Reading an antibody interface on ribosomal protein L30, one change at a time

The target is 50S ribosomal protein L30, a protein of the large ribosomal subunit; the chain used here may be only one domain of it. The binder is an antibody Fv, made of a heavy-chain domain (VH) and a light-chain domain (VL). Every structure here, and every effect on binding, comes from a structure-predicting model and not from an experiment, so whether any of these designs really binds is unknown.

Target sequence: MKDLKTALKDGKVTIGTSRTLKFLKLGKLKKVYTAVNCPSEIKDDIKHYSNLNEIPLVELKENNEEVGILCKKTFFISVLGI
Starting binder: VH: QVQLQQSRAELARPGASVKMSCKASGYTFTKDDIQWVKQRPGQALEWIGYIIPIAGNTKNNQKFKDKATLTADKSSSTAYMQLSSLTSDDSAVYYCARYGSRGSYWGQGTTLTVSS VL: DIVLTQSPAILSVTPGDSVSLSCRASQSISDYLHWYQQRSHESPRLLITYASRLASGIPSRFSGNGSGTDFTLNINSVETEDFGMYFCQQDSKLPLTFGGGTKLEIK

The predicted pose of the binder on its target:
Amino acid sequence: MKDLKTALKDGKVTIGTSRTLKFLKLGKLKKVYTAVNCPSEIKDDIKHYSNLNEIPLVELKENNEEVGILCKKTFFISVLGI
Amino acid sequence: QVQLQQSRAELARPGASVKMSCKASGYTFTKDDIQWVKQRPGQALEWIGYIIPIAGNTKNNQKFKDKATLTADKSSSTAYMQLSSLTSDDSAVYYCARYGSRGSYWGQGTTLTVSS
Amino acid sequence: DIVLTQSPAILSVTPGDSVSLSCRASQSISDYLHWYQQRSHESPRLLITYASRLASGIPSRFSGNGSGTDFTLNINSVETEDFGMYFCQQDSKLPLTFGGGTKLEIK
């Protein structure tokens, strides 16, 4: 995604389930992303709050390992925000 | 196991205020929001609002904006709702509930009776 | 506010019967419709999320369908523990709203 690539370059990505979900609940994100293998319980929370706060949700085709690589991290990443 | 333990039934007079509590256990309190719901006998459930414990911000139903004040204390894992300027229309059961896809864990309810 | 209209208000059945409960929204809510059960003197219990997904721990005799404005809760072969109130609830838009309920009672 163009927006995600730009945010990664600028270092303006919120990484990880807990922190991203917090910002999503507060309406402090422009867009939220989930890995294809994001656990369903977490995905449901993301869907719920993204809808209520009118924040676009993008479901990635990449799994959480591939998302970690995209973010140049040594750990798996299921949820991102910009 | 997740539990939400609500405070005891309240009896109040018109014009008074009451503060109810909802103590959470069995999960990390700041991971889920706490919503409040009103139920009068024979009437539909009414959503009052929710509090986001990690930040203390609230989202409120406009109908209850001047009636209910929602707060949370992270150190005691307890959410609170204060109802002000009580009238007989405030007589109801009030539920707190943990919200999100991890199910709707509900407290047992607190009955408020407002009588003159 | 989005109004949810449930019908019928009362459903009297014998255990073993199969029933359908209706919930109609005043405007499209896509699949943002959830079903709750409330037994006498108990708190609400989540049955169905997103119109058709069975909540964790809920027996498979419960199912849901619908999208947009018309939604149905199905109970296949009602058991004695199923009697009580059933509410639909939407979270498509704030404020969250509930239907008026359907009472499922023993005939």

Residues are numbered sequentially along each chain, not by an antibody numbering scheme. The target site is mostly helical, running through Lys22, Lys25 and Leu26, then from Ser40 to Asn53, with loop residues Gly27 and Glu54 at its edges. It mixes lysines (Lys22, Lys25, Lys47), acids (Glu41, Asp44) and a less charged patch formed by His48, Tyr49 and Leu52.

In the starting model, VH Asp33 forms a salt bridge with target Lys25 and a hydrogen bond to Tyr49, while VH Ile52 and Ile54 lie against Lys25 and Lys22. VH Arg102 pairs with the acids Glu41 and Asp45. On the other side, VL Asp31 pairs with Lys47, VL Arg53 with Asp44, and VL Leu94 covers Leu52. One awkward spot is VH Asp32, which sits near target Asp45, a like charge. Each trial below is compared with the baseline, meaning the best design so far.

Trial 1 is VL p.Tyr50Asp, in CDR-L2. The variant, modelled in complex with the target, is seemingly no different as a binder, and the baseline stays as it is. Tyr50 rests on target Asp44 and Lys47 and its side chain hydrogen-bonds to the backbone of Asp44. Asp50 makes no steady contact, though VH Tyr99 now touches Leu52. The inference is that Tyr50's contacts contribute little that the model cannot do without.

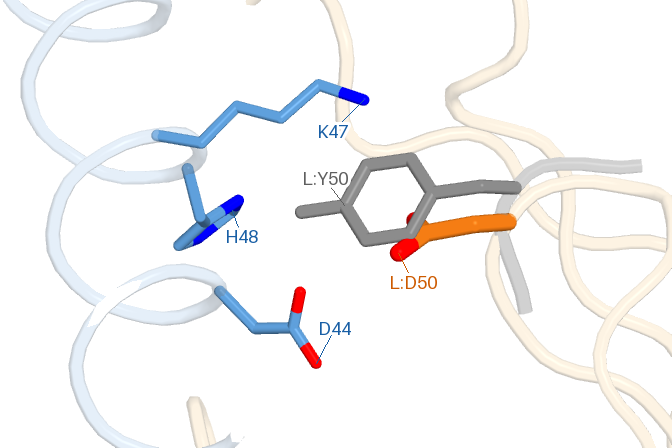
Close-up of VL p.Tyr50Asp, with the old side chain in gray, the new one in orange and target residues Asp44, Lys47 and His48 in blue. In every panel, a dashed line is a polar contact in that particular model; only those that persist from model to model count as bonds in the text.

Trial 2 pairs VH p.Tyr99Ile, in CDR-H3, with VL p.Leu94Ile, in CDR-L3. Predicted effect on affinity: beneficial, and the pair becomes the new baseline. Tyr99 lies against target His48, a contact that Ile99 all but gives up, whereas Ile94 still covers Leu52 as Leu94 did. The larger event is a shift of the whole pose. VH Asp33 trades its salt bridge with Lys25 for contact with His48, and VH Asp32 moves away from Asp45 to hydrogen-bond with Tyr49. Easing that like-charge clash may help, but the two changes cannot be credited separately.

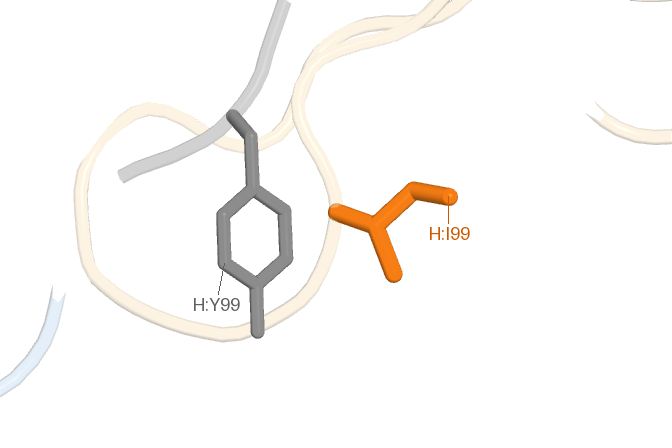
Close-up of VH p.Tyr99Ile, with the old binder laid onto the new pose; no target residue is close enough to be drawn.

Trial 3 pairs VH p.Asp33Trp, in CDR-H1, with VL p.Tyr32Phe, in CDR-L1. With both in place, predicted binding is expected to decrease greatly relative to the baseline, which is kept. Asp33 now hydrogen-bonds to target His48 and Tyr49 and also touches Leu52; VL Tyr32 lies on Lys47 and Asn51. For the variant the model settles on no reliable placement, so there are no new contacts to read. A likely reason is that tryptophan, large and without an acid group, cannot replace aspartate among these polar partners, though the VL change is not ruled out as a contributor.

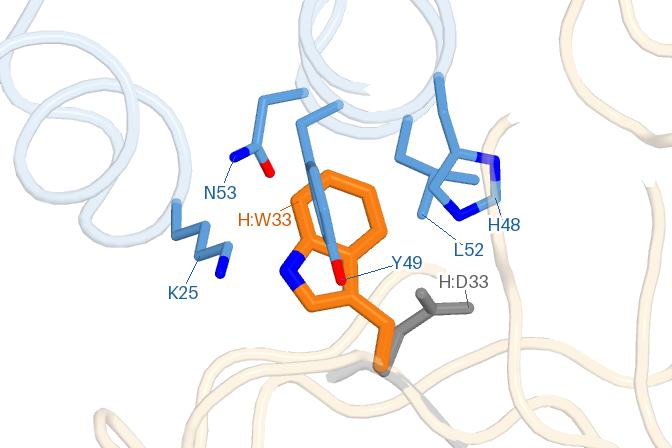
Close-up of VH p.Asp33Trp, with the variant laid onto the earlier design's pose and target residues Lys25, His48, Tyr49, Leu52 and Asn53 drawn.

Trial 4 pairs VH p.Asp33Glu with VL p.Ile94His. As long as both are included, the binder is predicted to underperform the baseline, which is kept. Glu33 retains the side-chain hydrogen bonds to target His48 and Tyr49 but loses the one made by its own backbone to Tyr49. His94 stays on Leu52 and adds hydrogen bonds to the backbone of Asn51 and Leu52, while VH Ile52 loses Tyr49. Perhaps the longer acid fits less well even with its charge kept, but the histidine could equally be at fault.

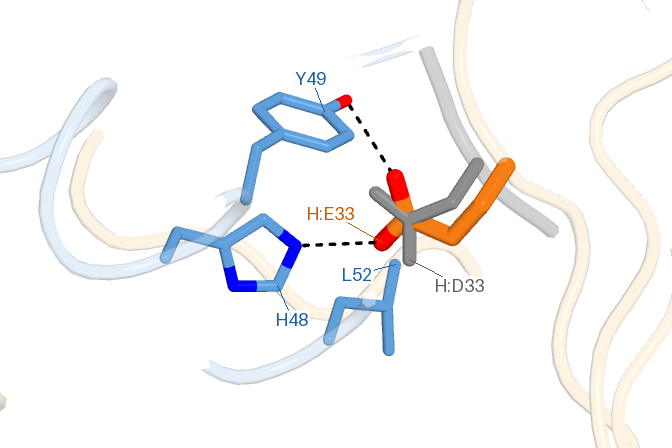
Close-up of VH p.Asp33Glu, with target residues His48, Tyr49 and Leu52 drawn.

Trial 5 is VH p.Ile52Ala, in CDR-H2. Predicted binding to the target after this change: much reduced, tentatively, and the baseline is kept. Ile52 lies against the ring of target Tyr49. With alanine there, the model finds no placement it trusts. Since this change stands alone, the loss points to the isoleucine itself, and the inference is that alanine is too small to supply the same greasy surface.

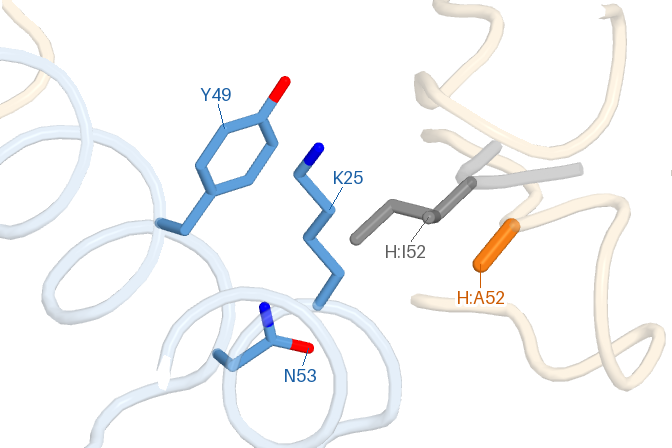
Close-up of VH p.Ile52Ala, with target residues Lys25, Tyr49 and Asn53 drawn.

Trial 6 pairs VH p.Asp32Ser with VL p.Asp91Arg, in CDR-L3. The variant, modelled in complex with the target, is seemingly a stronger binder, and it becomes the new baseline. Ser32 gives up the hydrogen bond that Asp32 made to target Tyr49. Arg91 keeps its predecessor's backbone hydrogen bond to Asn51 and adds a side-chain one to His48. Meanwhile VH Arg102 loses its salt bridge with Asp45. The contacts show both gains and losses, and do not say which change matters more.

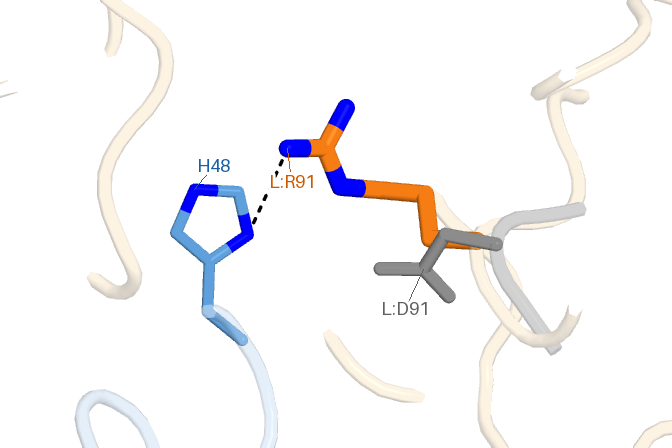
Close-up of VL p.Asp91Arg, with target residue His48 drawn.

Trial 7 is VH p.Asn57Ile, in CDR-H2. Predicted effect on affinity: none expected, so the baseline stays. Asn57 makes a hydrogen bond to target Asn53. Ile57 comes near Lys25, Leu26, Gly27 and Asn53 without holding any of them firmly. The inference is that this single polar contact is worth little in the present pose.

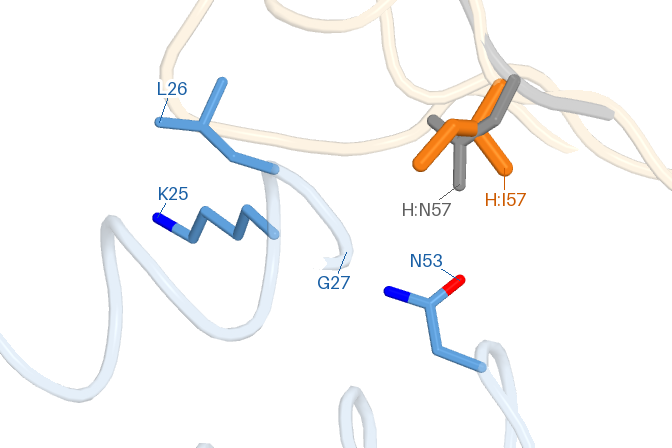
Close-up of VH p.Asn57Ile, with target residues Lys25, Leu26, Gly27 and Asn53 drawn.

Trial 8 is VH p.Ile52Tyr. Once this variant is considered, predicted binding is expected to decrease greatly relative to the baseline, which is kept. Tyr52 leaves target Tyr49 and lies on Lys25 and Leu26 instead. Around it, VH Asp33 loses its packing on His48 and its backbone hydrogen bond to Tyr49, and VH Ala55 loses Leu26. The ring is probably too bulky for this spot, displacing neighbors as it finds its own contacts.

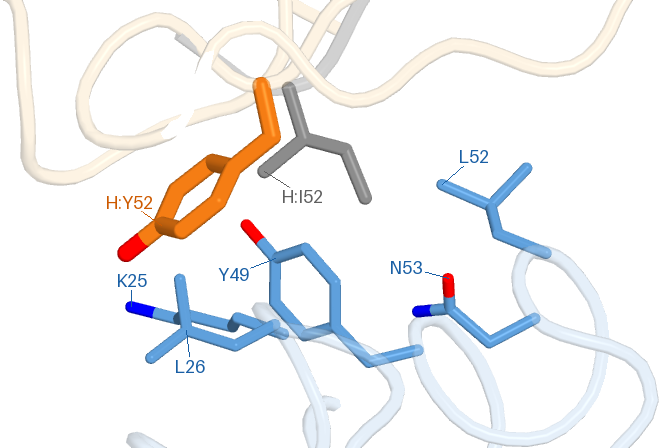
Close-up of VH p.Ile52Tyr, with target residues Lys25, Leu26, Tyr49, Leu52 and Asn53 drawn.

Trial 9 is VL p.Ser92Phe, in CDR-L3. As long as it is included, the binder is predicted to track the baseline closely, and the baseline is kept. Ser92 has only a faint contact with target Asn51. Phe92 gains a hydrogen bond there, but through its backbone; its aromatic ring finds no partner of its own, which may be why nothing is won.

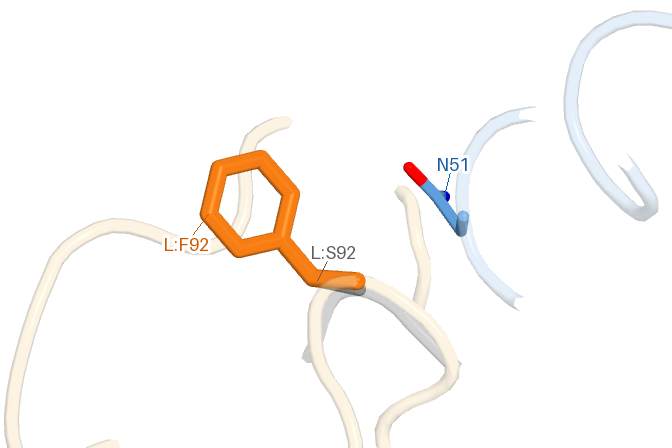
Close-up of VL p.Ser92Phe, with target residue Asn51 drawn.

Trial 10 pairs VH p.Gln35Trp, in CDR-H1, with VL p.Tyr32Thr. Predicted binding after both changes: much reduced, tentatively, and the baseline is kept. Residue 35 is only marginally in contact with target His48 and Leu52, before and after. Thr32 loses most of Tyr32's contact with Lys47 and Asn51, VL Arg91 loses His48, and VL Ile94 loses Leu52. A smaller side chain at VL 32 or a bulky one at VH 35 could each disturb the interface; the pair does not tell us which.

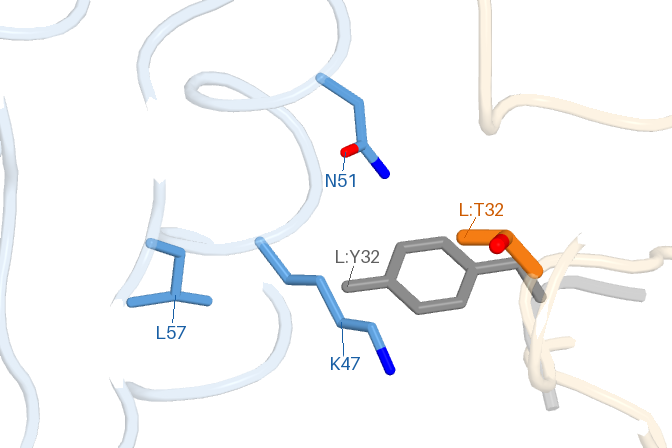
Close-up of VL p.Tyr32Thr, with target residues Lys47, Asn51 and Leu57 drawn.

Trial 11 is VH p.Ala55Gly, in CDR-H2. The variant, modelled in complex with the target, is seemingly a stronger binder, and it becomes the new baseline. Ala55 rests on target Leu26, and Gly55 barely reaches it. In return, the side chain of VH Asn57 now hydrogen-bonds to the backbone of Leu26. The inference is that removing a small side chain lets the neighboring asparagine approach.

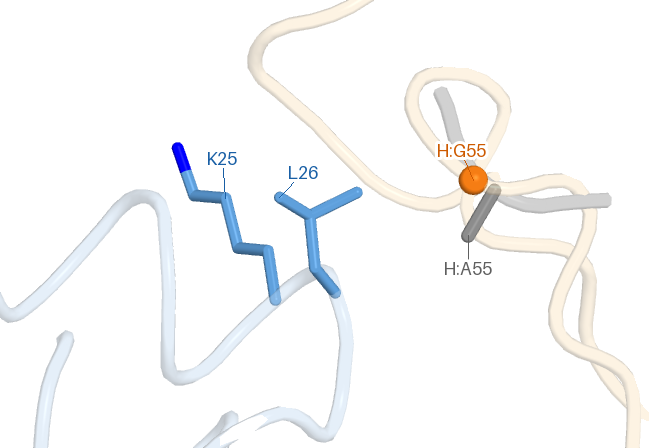
Close-up of VH p.Ala55Gly, with target residues Lys25 and Leu26 drawn.

Trial 12 pairs VL p.Tyr32Leu with VL p.Tyr50Phe. Predicted effect on affinity: none expected, so the baseline stays. Leu32 holds no steady contact, and Phe50 keeps target Asp44 but not Lys47 or the hydrogen bond. VL Asp31 and Arg91 also lose their partners, Lys47 and His48, while VL Ser92 gains a backbone hydrogen bond to Asn51. So many losses with no predicted cost are not explained by the contacts.

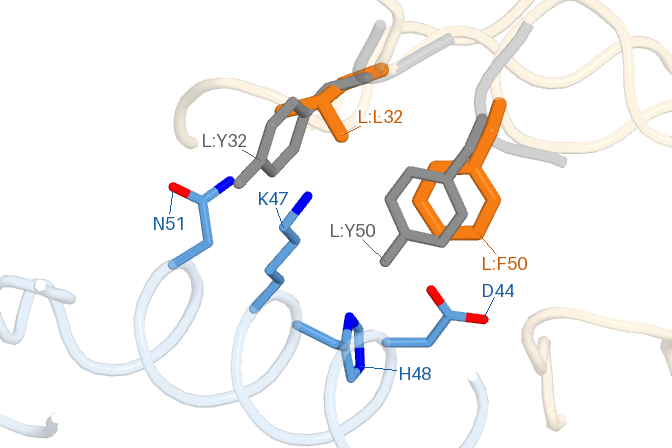
Close-up of VL p.Tyr50Phe and VL p.Tyr32Leu, with target residues Asp44, Lys47, His48 and Asn51 drawn.

Trial 13 is VH p.Asn57Glu. Once this variant is considered, predicted binding is expected to decrease greatly relative to the baseline, which is kept. Asn57 hydrogen-bonds to the backbone of target Lys25 and Leu26. Glu57 only lies against Leu26. A longer, charged side chain seems a poor substitute for the neutral amide here, even with a lysine close by.

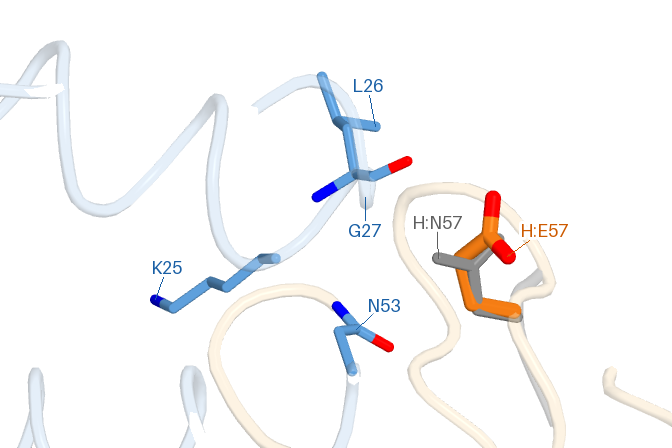
Close-up of VH p.Asn57Glu, with target residues Lys25, Leu26, Gly27 and Asn53 drawn.

Trial 14 pairs VH p.Ser32Asp with VH p.Asn57Ser. As long as both are included, the binder is predicted to underperform the baseline, which is kept. Asp32 recovers its hydrogen bond to target Tyr49, but Ser57 loses both backbone partners and only grazes Asn53. Serine is polar but shorter than asparagine, which may explain the loss, though the restored aspartate could share in it.

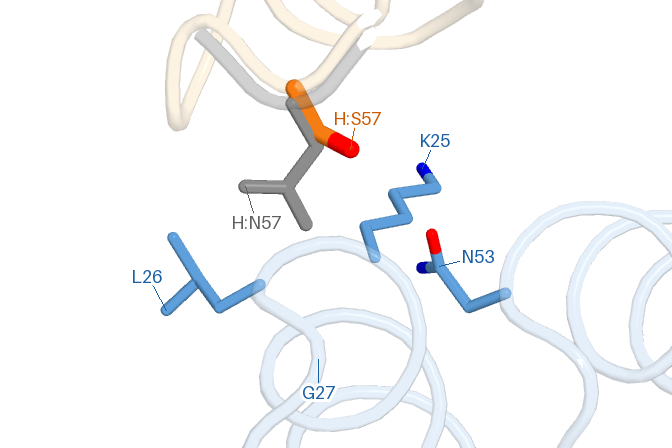
Close-up of VH p.Asn57Ser, with target residues Lys25, Leu26, Gly27 and Asn53 drawn.

Trial 15 pairs VH p.Ser101Ala, in CDR-H3, with VL p.Arg91Met. Predicted binding after both changes: unchanged, tentatively, and the baseline is kept. Ala101 stays on target Asp44 as Ser101 does. Met91 keeps the backbone hydrogen bond to Asn51 but drops the side-chain one to His48, and VH Asn57 loses Leu26. The inference is that the arginine's hydrogen bond is not critical.

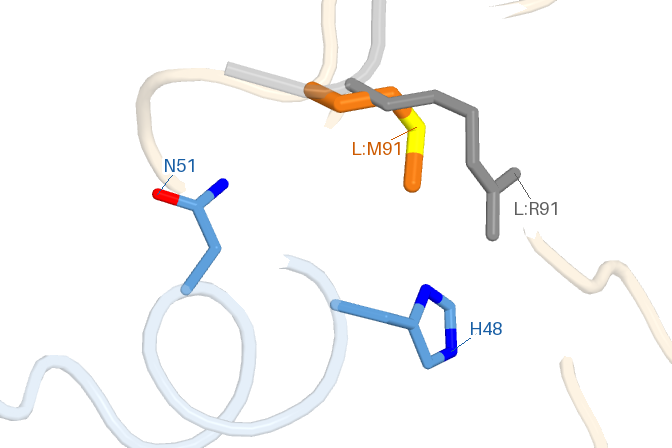
Close-up of VL p.Arg91Met, with target residues His48 and Asn51 drawn.

Trial 16 pairs VH p.Asp33Leu with VH p.Gln35Ser. The variant, modelled in complex with the target, is seemingly a much weaker binder, and the baseline is kept. Leu33 has only loose contact with target His48, Tyr49 and Leu52, where Asp33 hydrogen-bonds to the first two. VH Ile52 loses Tyr49 and VH Asn57 loses its backbone partners; new hydrogen bonds from VH Ile99 to His48 and VH Ser101 to Asp45 do not compensate. Leucine cannot hydrogen-bond through its side chain, a likely part of the cause, with Ser35 as a possible second.

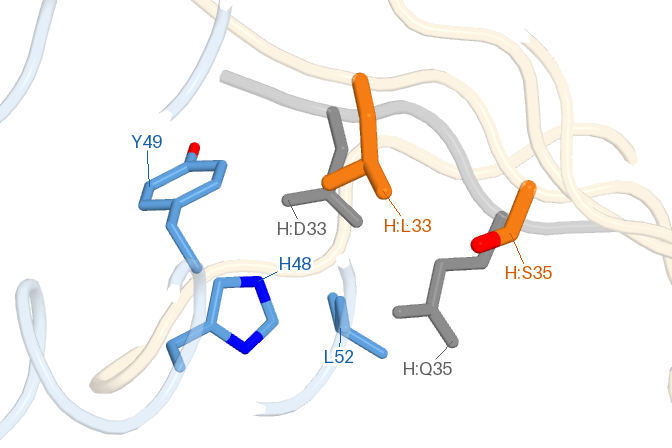
Close-up of VH p.Asp33Leu and VH p.Gln35Ser, with target residues His48, Tyr49 and Leu52 drawn.

Trial 17 pairs VL p.Arg91Lys with VL p.Ser92Gly. Predicted effect on affinity: none expected, so the baseline stays. Lys91 keeps both hydrogen bonds, to target His48 and Asn51, and Gly92 touches Asn51 as faintly as Ser92 does. With the contacts preserved, a level result is unsurprising.

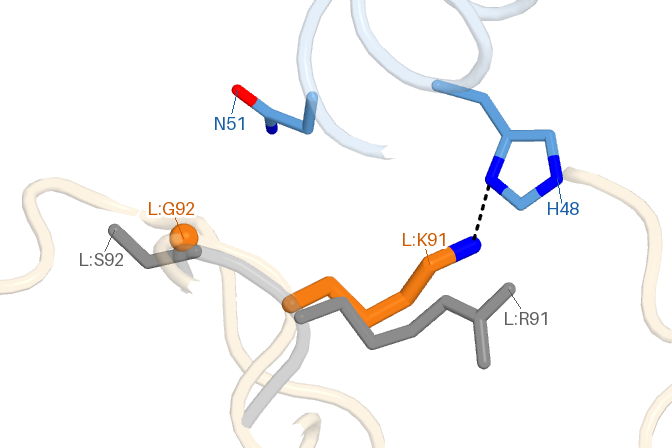
Close-up of VL p.Arg91Lys and VL p.Ser92Gly, with target residues His48 and Asn51 drawn.

The best design overall is therefore the one from trial 11. It carries VH p.Asp32Ser, p.Ala55Gly and p.Tyr99Ile with VL p.Asp91Arg and p.Leu94Ile. It is predicted to bind far better than the start, and the model is moderately confident of its interface.

Final binder: VH: QVQLQQSRAELARPGASVKMSCKASGYTFTKSDIQWVKQRPGQALEWIGYIIPIGGNTKNNQKFKDKATLTADKSSSTAYMQLSSLTSDDSAVYYCARIGSRGSYWGQGTTLTVSS VL: DIVLTQSPAILSVTPGDSVSLSCRASQSISDYLHWYQQRSHESPRLLITYASRLASGIPSRFSGNGSGTDFTLNINSVETEDFGMYFCQQRSKIPLTFGGGTKLEIK

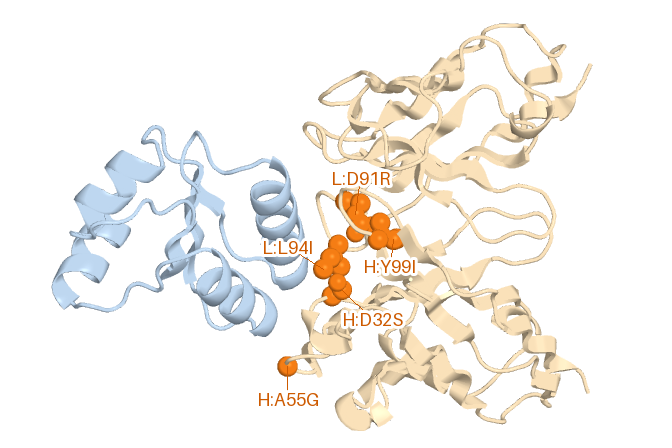
The whole final complex, with the target in pale blue, the binder in pale orange and the side chains that differ from the start as orange spheres.

What does this target want from a binder? The predictions favor a VH-centered grip on Lys25, Leu26, His48, Tyr49 and Leu52. At VH 52 they favor isoleucine against Tyr49: alanine and tyrosine, each tried alone, both fall far behind. At VH 33 they favor a short acid that hydrogen-bonds to His48 and Tyr49; tryptophan, glutamate and leucine all do worse, but always alongside a second change. At VH 55 they favor glycine over alanine. Next to that glycine, asparagine suits VH 57, where it reaches the backbone of Lys25 and Leu26; glutamate is to be avoided, and serine is doubtful. Before the glycine is present, isoleucine at 57 is no worse.

The VL side is more forgiving. Positions 50 and 92 tolerate quite different side chains, and at 91 arginine, lysine and methionine come out level, within pairs. VL 94 suits isoleucine over Leu52, though its benefit is never separated from that of VH Ile99. VL 32 remains unclear, since leucine passes in one pair while phenylalanine and threonine appear only in pairs that fail. The salt bridges of VL Arg53 with Asp44 and VH Lys59 with Glu54 look sensible on charge grounds, but no trial tests those residues. The broader lesson is that a contact in a model is not proof of its value: some vanish at no predicted cost, while one misfitting side chain at VH 52 undoes the predicted interface.